# Side-chain requirements of a minibinder designed against thioredoxin

The target was a thioredoxin from Gammaproteobacteria, with the sequence: MRRITTHDELEAEAQRHAYLLLKISASWCNPCQIYSPIIESVSKTRSDISVAEVDVDDMPAIRETFHVRSVPTLIMFKNGSAVDSLIGSQAVENVHAWIDHTIQA

The starting design was a minibinder of 83 residues: SRYRRLKNYAKRLAREISGLDDSRESEEFHRYMFEMHDLLVEIEKILRDGEGLGNLPRYQREFEEIFRKFLRLAERVLIRAAQ

Structure prediction before any mutation:
């Protein structure tokens, strides 16, 4: 899973792909670490999305830009624009269903 | 800086209590961690640039207040986990 550390990297990555799934995390968040293998599994089983991760302490402005109030949070980018978010740890089935709905919308 | 050391201590403690907290406690301590980070950024910016020195005491007091609230939450979580 690619780690993004700058806003320019995030913008470039979101523009490069039709769909980018961004996991927003923090080093002090154990649920974020437990969630990582679930999101990695999603990345490996899907060919319709790219996946990346951001640590909120590396990019504090991301919370204001995307209205993130807790970690972990997933954000879907479609053609460079954030279109939806999924708050908190979710079962892998829920993550897949949310991605499906987001892509189909 | 003194506030960066306090923030780093809070990060280590947050990692220790993460997974022991309930959902309400989790929302509360996330808010504290985000607020402390935002205040630290402002404090360090003022100290670096010298602009906004009049705001420095307020940001320092706010940081210290949030830090104390976080410590009380962490203590509550750890005491419960020990029972």
């Amino acid at each position: 899973m690619r780690r993004i550390t700058t806003h320019d990297e995030l913008e470039a990555e979101a523009q490069r792909h039709a769909y980018l799934l961004l996991k927003i995390s923090a080093s002090w968040c154990n649920p974020c670490q437990i969630y990582s293998p679930i999101i990695e599994s999603v990345s490996k089983t899907r060919s319709d999305i790219s996946v990346a991760e951001v640590d909120v302490d590396d990019m504090p402005a991301i919370r204001e830009t995307f209205h993130v109030r807790s970690v972990p949070t997933l954000i879907m980018f479609k053609n460079g624009s954030a279109v939806d978010s999924l708050i908190g740890s979710q079962a892998v089935e829920n993550v897949h269903a949310w991605i499906d709905h987001t892509i189909q919308a | 800086s003194r506030y960066r050391r306090l923030k780093n201590y809070a990060k280590r403690l947050a990692r220790e209590i993460s997974g022991l907290d309930d959902s309400r406690e989790s929302e509360e301590f996330h808010r504290y961690m985000f607020e402390m980070h935002d205040l630290l950024v402002e404090i360090e910016k003022i100290l670096r640039d010298g602009e906004g020195l009049g705001n420095l005491p307020r940001y320092q007091r706010e940081f210290e207040e949030i830090f104390r609230k976080f410590l009380r939450l962490a203590e509550r979580v750890l005491i419960r986990a020990a029972q």

The site centred on target Trp28, which lay in a loop with Ser27 and Cys29, just ahead of a helix bearing Asn30 and Gln33. Neighbouring target loops supplied Val56, Asp57 and the stretch from Val68 to Val71, while Pro60 and Arg63 belonged to a helical segment. All structures and binding outcomes described here came from computational prediction, and none was measured.

In the starting design, Lys11 and Arg15 of the binder's first helix gathered around target Trp28, together with Phe29, His30, Met33 and Phe34 of its second helix. Binder Arg15, Ser18 and His30 formed hydrogen bonds to the target backbone. Farther along the second helix, His37 lay against target Asp57 and Pro60, and binder Asp38 formed a salt bridge with target Arg63.

Every mutation was made in the binder. Each mutant was compared with the parent sequence, meaning the best design available at that point.

## The tryptophan and its surroundings

The M33L mutation altered a methionine of the second helix that rested against target Trp28. This mutant underperformed the parent sequence in silico and was set aside. Its placement on the target was too uncertain for new contacts to be assigned. Leucine is similar to methionine in size and is also hydrophobic, so the likely difficulty was shape: a flexible, unbranched chain can follow an indole ring in ways that a forked one cannot.

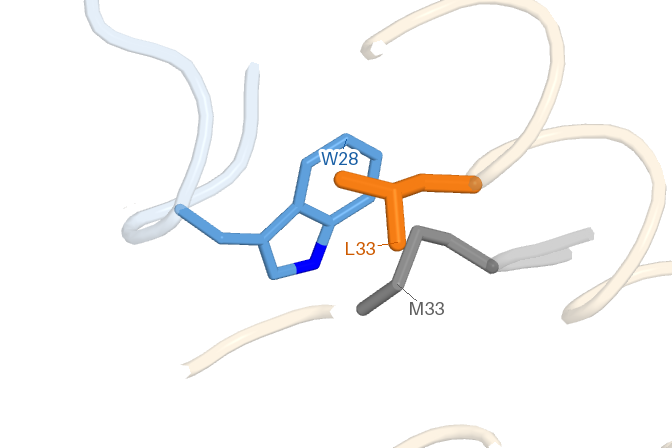
M33L beside target Trp28, with the old side chain in gray, the new one in orange and target residues in blue, as in all the close-ups. Dashes in these pictures mark polar contacts in a single prediction; some don't hold up in repeat predictions, and the text doesn't count them.

At the next position, F34W enlarged a ring that touched target Trp28, Arg63, Arg69 and Ser70. The parent sequence outperformed this mutant in silico, and no reliable arrangement of the complex emerged. Because Phe34 lay between several segments of the target, the space may have been poorly matched to the broader, fused rings of tryptophan.

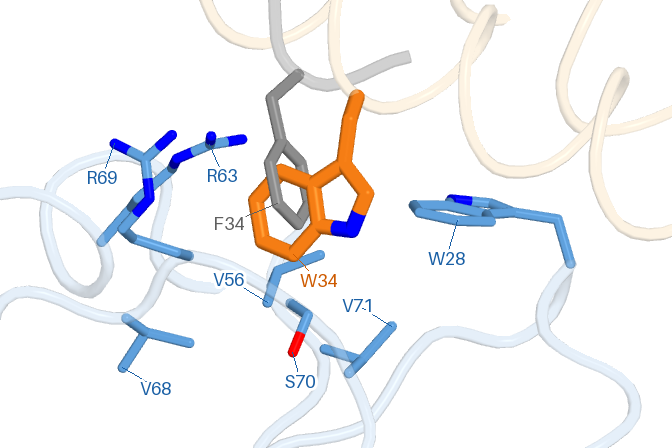
F34W among target Trp28, Val56, Arg63 and Val68 to Val71.

F34H placed a smaller, more polar ring at the same position between target Trp28 and the arginines. It too underperformed, and Phe34 was retained. The histidine's contacts could not be established, but the result suggested that aromatic character was insufficient without the size and nonpolar surface of a phenyl ring.

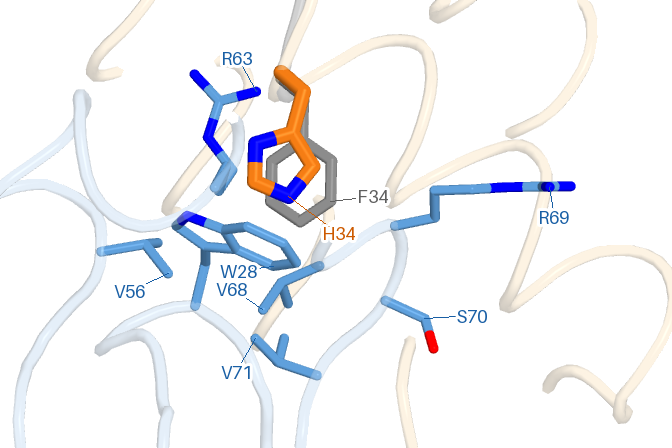
F34H laid onto the parent's pose, with target Trp28, Val56, Arg63 and Val68 to Val71.

In the first helix, R15I replaced an arginine that lay along target Trp28 and hydrogen-bonded to the backbone of target Ser27. The mutant underperformed in silico, with no well-defined binding mode, and was not carried forward. Isoleucine is short and branches close to the main chain, so it probably gave up the arginine's interactions without reaching far enough to replace them.

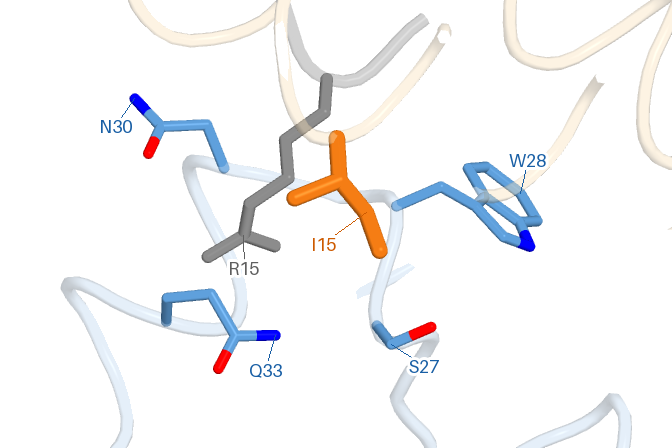
R15I near target Ser27, Trp28, Asn30 and Gln33.

## The Arg63 edge and the central contacts

D38V exchanged the second-helix aspartate that paired with target Arg63 for a small hydrophobic residue. In silico, the parent sequence outperformed the mutant, whose position on the target remained unresolved. Valine cannot form a salt bridge, and the loss of a well-placed carboxylate was the simplest explanation.

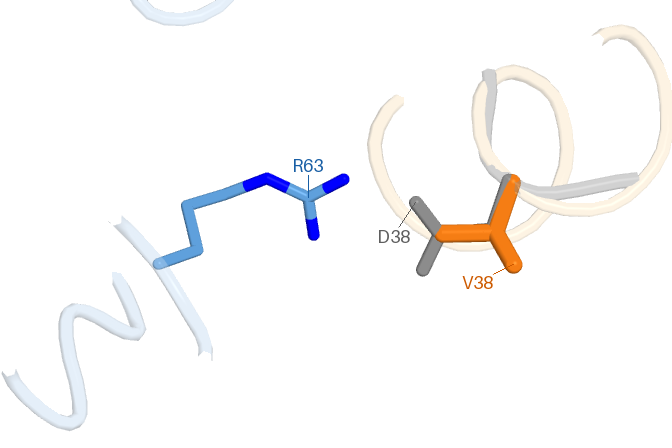
D38V superimposed on the parent's pose, opposite target Arg63.

Binder His30, also in the second helix, touched target Trp28, Ser70 and Val71 and hydrogen-bonded to the Val71 backbone. The H30L mutant underperformed the parent sequence and yielded no dependable model of the interface. Leucine offers neither a flat ring nor a side-chain hydrogen-bonding group, and either deficit could have mattered between the target's tryptophan and the exposed backbone of its loop.

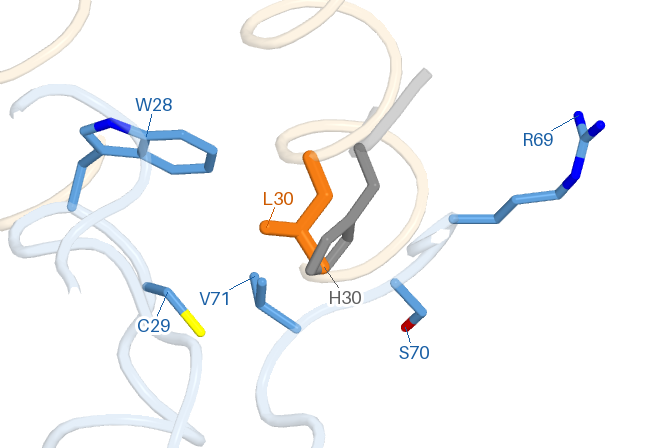
H30L with target Trp28, Cys29, Arg69, Ser70 and Val71.

M33Y introduced an aromatic ring where the binder's methionine met target Trp28. The result was underperformance in silico, so Met33 stayed. No contacts could be trusted for the tyrosine. Taken with the leucine result, this suggested that the position favored a slender, adaptable chain over a branched or bulky one.

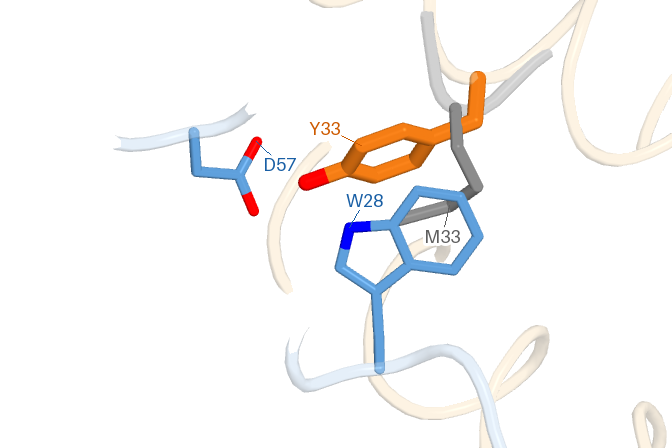
M33Y next to target Trp28 and Asp57.

On the first helix, K11L removed the charge from another residue that leaned on target Trp28. This mutant underperformed as well, and its orientation on the target was uncertain. Lysine can lay its methylene groups against a ring while leaving its amino group in water, a combination that the shorter leucine may have been unable to replace.

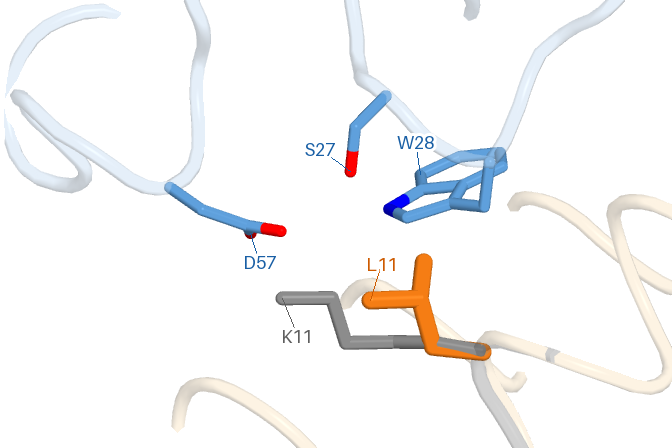
K11L laid onto the parent's pose, with target Ser27, Trp28 and Asp57.

D38M substituted a long, flexible, neutral chain for the salt-bridge partner of target Arg63. The parent sequence again outperformed the mutant in silico. No convincing complex was obtained, but any packing that methionine could offer against the arginine apparently did not make up for the ion pair.

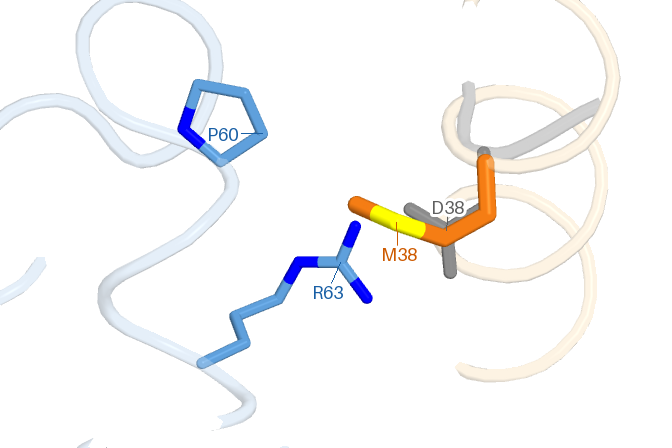
D38M overlaid on the parent's pose, near target Pro60 and Arg63.

With D38E, the negative charge facing target Arg63 was preserved and the side chain was lengthened by a methylene group. The mutant underperformed, and the prediction was too uncertain to show whether a salt bridge survived. Charge alone therefore seemed insufficient. The shorter aspartate may have held its carboxylate at a more suitable distance, with less conformational freedom to lose.

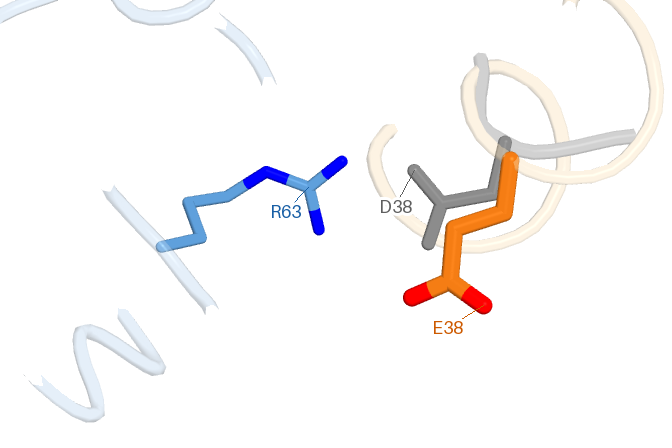
D38E and target Arg63, with the mutant laid onto the parent's pose.

D38I set a branched hydrophobic residue, somewhat larger than valine, in place of the aspartate paired with target Arg63. It underperformed in silico and could not be placed securely on the target. The results at this position were consistent with a need for both the charge and the geometry of aspartate. The starting design remained the parent sequence.

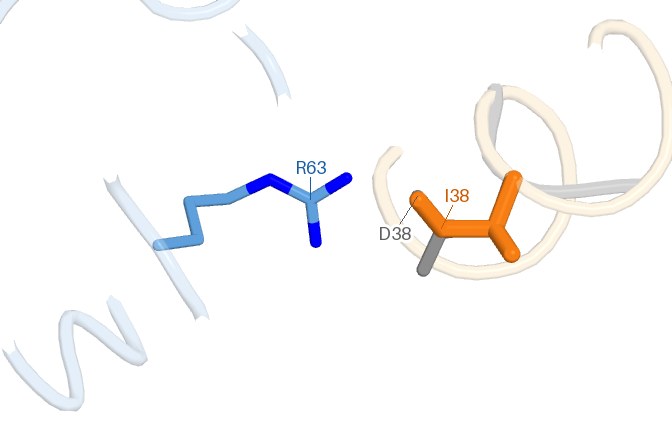
D38I superimposed on the parent's pose, beside target Arg63.

## The middle of the second helix

E35R reversed the charge of a second-helix residue that had no persistent contact with the target. The mutant outperformed the parent sequence in silico and took its place. Arg35 made no lasting contact either, but binder His37 gained a hydrogen bond to the backbone of target Asp57, and binder Phe34 lost its contact with target Ser70. The effect was presumably indirect, perhaps through altered electrostatics or a small shift of the helix, although the contacts did not establish a cause.

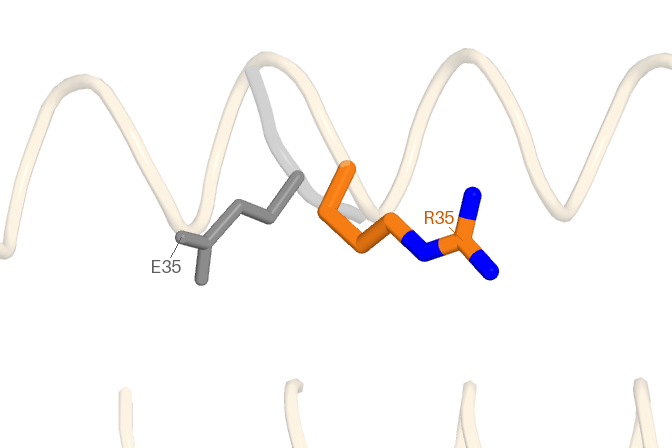
E35R on the binder, with no target residue near enough to be drawn.

In this Arg35 background, F34M replaced the ring that now lay against target Trp28, Val56, Arg63 and Arg69 with a flexible hydrophobic chain. The mutant underperformed by a wide margin and was discarded. Its interface could not be modelled reliably. Together with the tryptophan and histidine results, this pointed to a site suited to a flat, rigid, nonpolar group of phenylalanine's size.

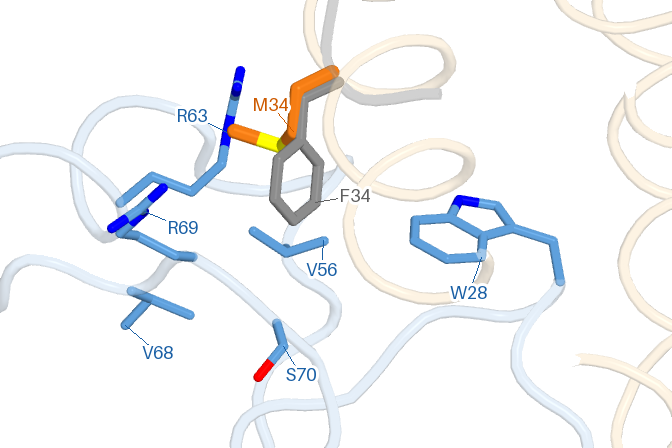
F34M laid onto the parent's pose, among target Trp28, Val56, Arg63 and Val68 to Ser70.

## The first helix and the adjoining loop

R15F put a phenyl ring in place of the arginine that contacted target Trp28 and hydrogen-bonded to the backbone of target Ser27. In silico, this mutant far outperformed the parent sequence, and E35R+R15F became the new parent. Phe15 packed against target Trp28, Cys29, Asn30 and Gln33, and its main chain formed a hydrogen bond with that of Trp28. The bond to Ser27 was gone, as was the packing of binder Ser18 against target Asn30 and of binder His37 against target Pro60.

The ring's broad coverage of the junction between the target's loop and helix probably outweighed these losses, and it may have let the main chains approach more closely. Since isoleucine had underperformed here, albeit before Arg35 was introduced, reach and flatness seemed more important than hydrophobicity alone.

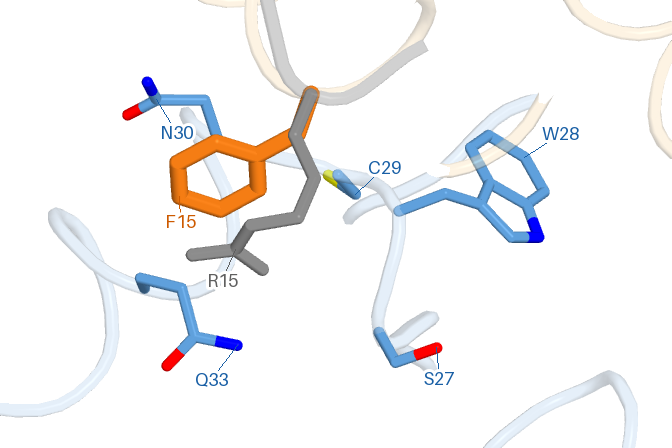
R15F with target Ser27, Trp28, Cys29, Asn30 and Gln33.

D22L changed an acidic residue to a hydrophobic one in the loop between the binder's first and second helices, where the aspartate had no regular partner on the target. The mutant outperformed the parent sequence in silico, and Leu22 was carried forward with Phe15 and Arg35. The leucine likewise formed no consistent contact with the target, leaving the gain unexplained by the interface. An effect on the loop's conformation was one possibility.

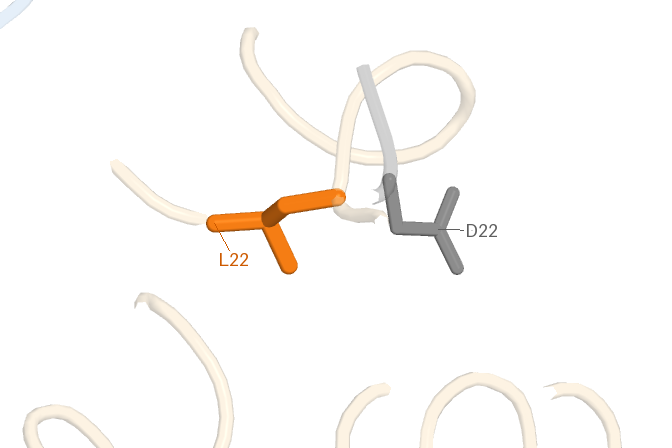
D22L on the binder, with no target residue within drawing distance.

## Contacts with the target backbone

H30Q replaced the imidazole of binder His30 with an amide. In the parent sequence, this histidine touched target Trp28, Arg69, Ser70 and Val71 and hydrogen-bonded to the Val71 backbone. The mutant underperformed in silico, and His30 was kept.

Gln30 preserved the hydrogen bond and the packing against target Ser70 and Val71, but no longer touched Trp28 or Arg69. Binder Ala14 also lost its contact with target Trp28. Meanwhile, binder Ser18 gained a hydrogen bond to the Trp28 backbone, and binder Phe34 regained contact with target Ser70. Read alongside H30L, this suggested that histidine was favored because it combined a polar group for the backbone with a ring that could pack against the tryptophan.

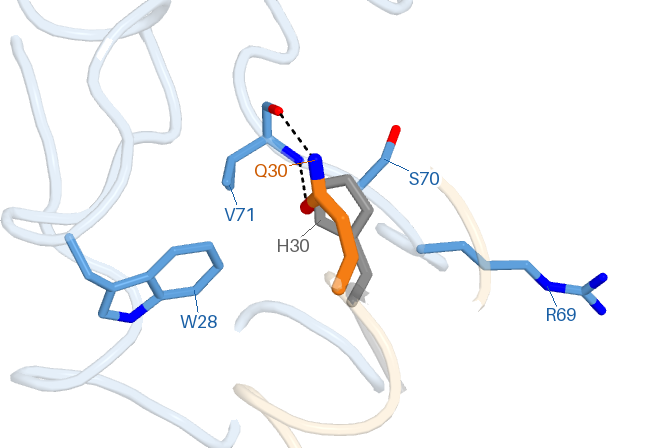
H30Q beside target Trp28, Arg69, Ser70 and Val71.

F15Y added a hydroxyl group to the first-helix ring that covered target Trp28, Cys29, Asn30 and Gln33. The mutant roughly matched the parent sequence in silico, and Phe15 was retained. Tyr15 reproduced both the packing and the main-chain hydrogen bond to target Trp28, which implied that the shared ring did the work and the hydroxyl was simply tolerated.

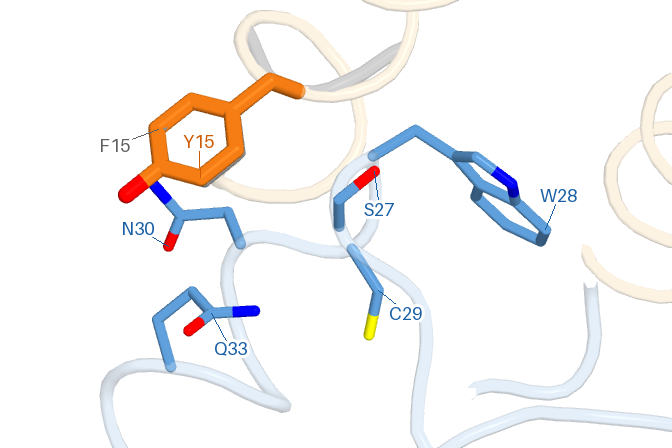
F15Y with target Ser27, Trp28, Cys29, Asn30 and Gln33.

## The interface as a whole

The best design was R15F+D22L+E35R, which far outperformed the starting design in silico and had a confidently predicted interface.

Its sequence was: SRYRRLKNYAKRLAFEISGLDLSRESEEFHRYMFRMHDLLVEIEKILRDGEGLGNLPRYQREFEEIFRKFLRLAERVLIRAAQ

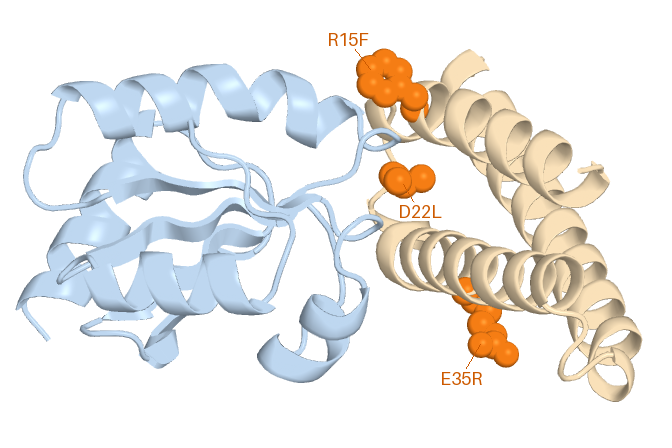
The final complex, with the target in pale blue, the binder in pale orange and the side chains that differ from the starting design as orange spheres.

The predictions favored a binder that surrounded target Trp28 with closely fitting side chains, at binder positions 11, 14, 15, 29, 30, 33 and 34. Position 15 was best served by phenylalanine or tyrosine, whose ring extended onto target Cys29, Asn30 and Gln33. Position 34 favored phenylalanine, position 33 a flexible methionine, position 11 lysine over leucine, and position 30 a histidine able both to pack and to bond with the backbone of target Val71. Binder Ala14 and Phe29 contributed contacts but were not varied.

Around this centre, the favored design paired a short carboxylate, binder Asp38, with target Arg63, while binder Ser18 and His37, also not varied, bonded to the backbones of target Asn30 and Asp57. Leucine at binder position 22 and arginine at 35 were preferred to the original acidic residues, although neither engaged the target consistently.

The predictions argued against branched aliphatic replacements at positions 11, 15, 30, 33 and 38, against a bulky ring at 33, and against lengthening or neutralizing Asp38. Changing the ring of Phe34 was also disfavored, and removing it carried the largest predicted penalty.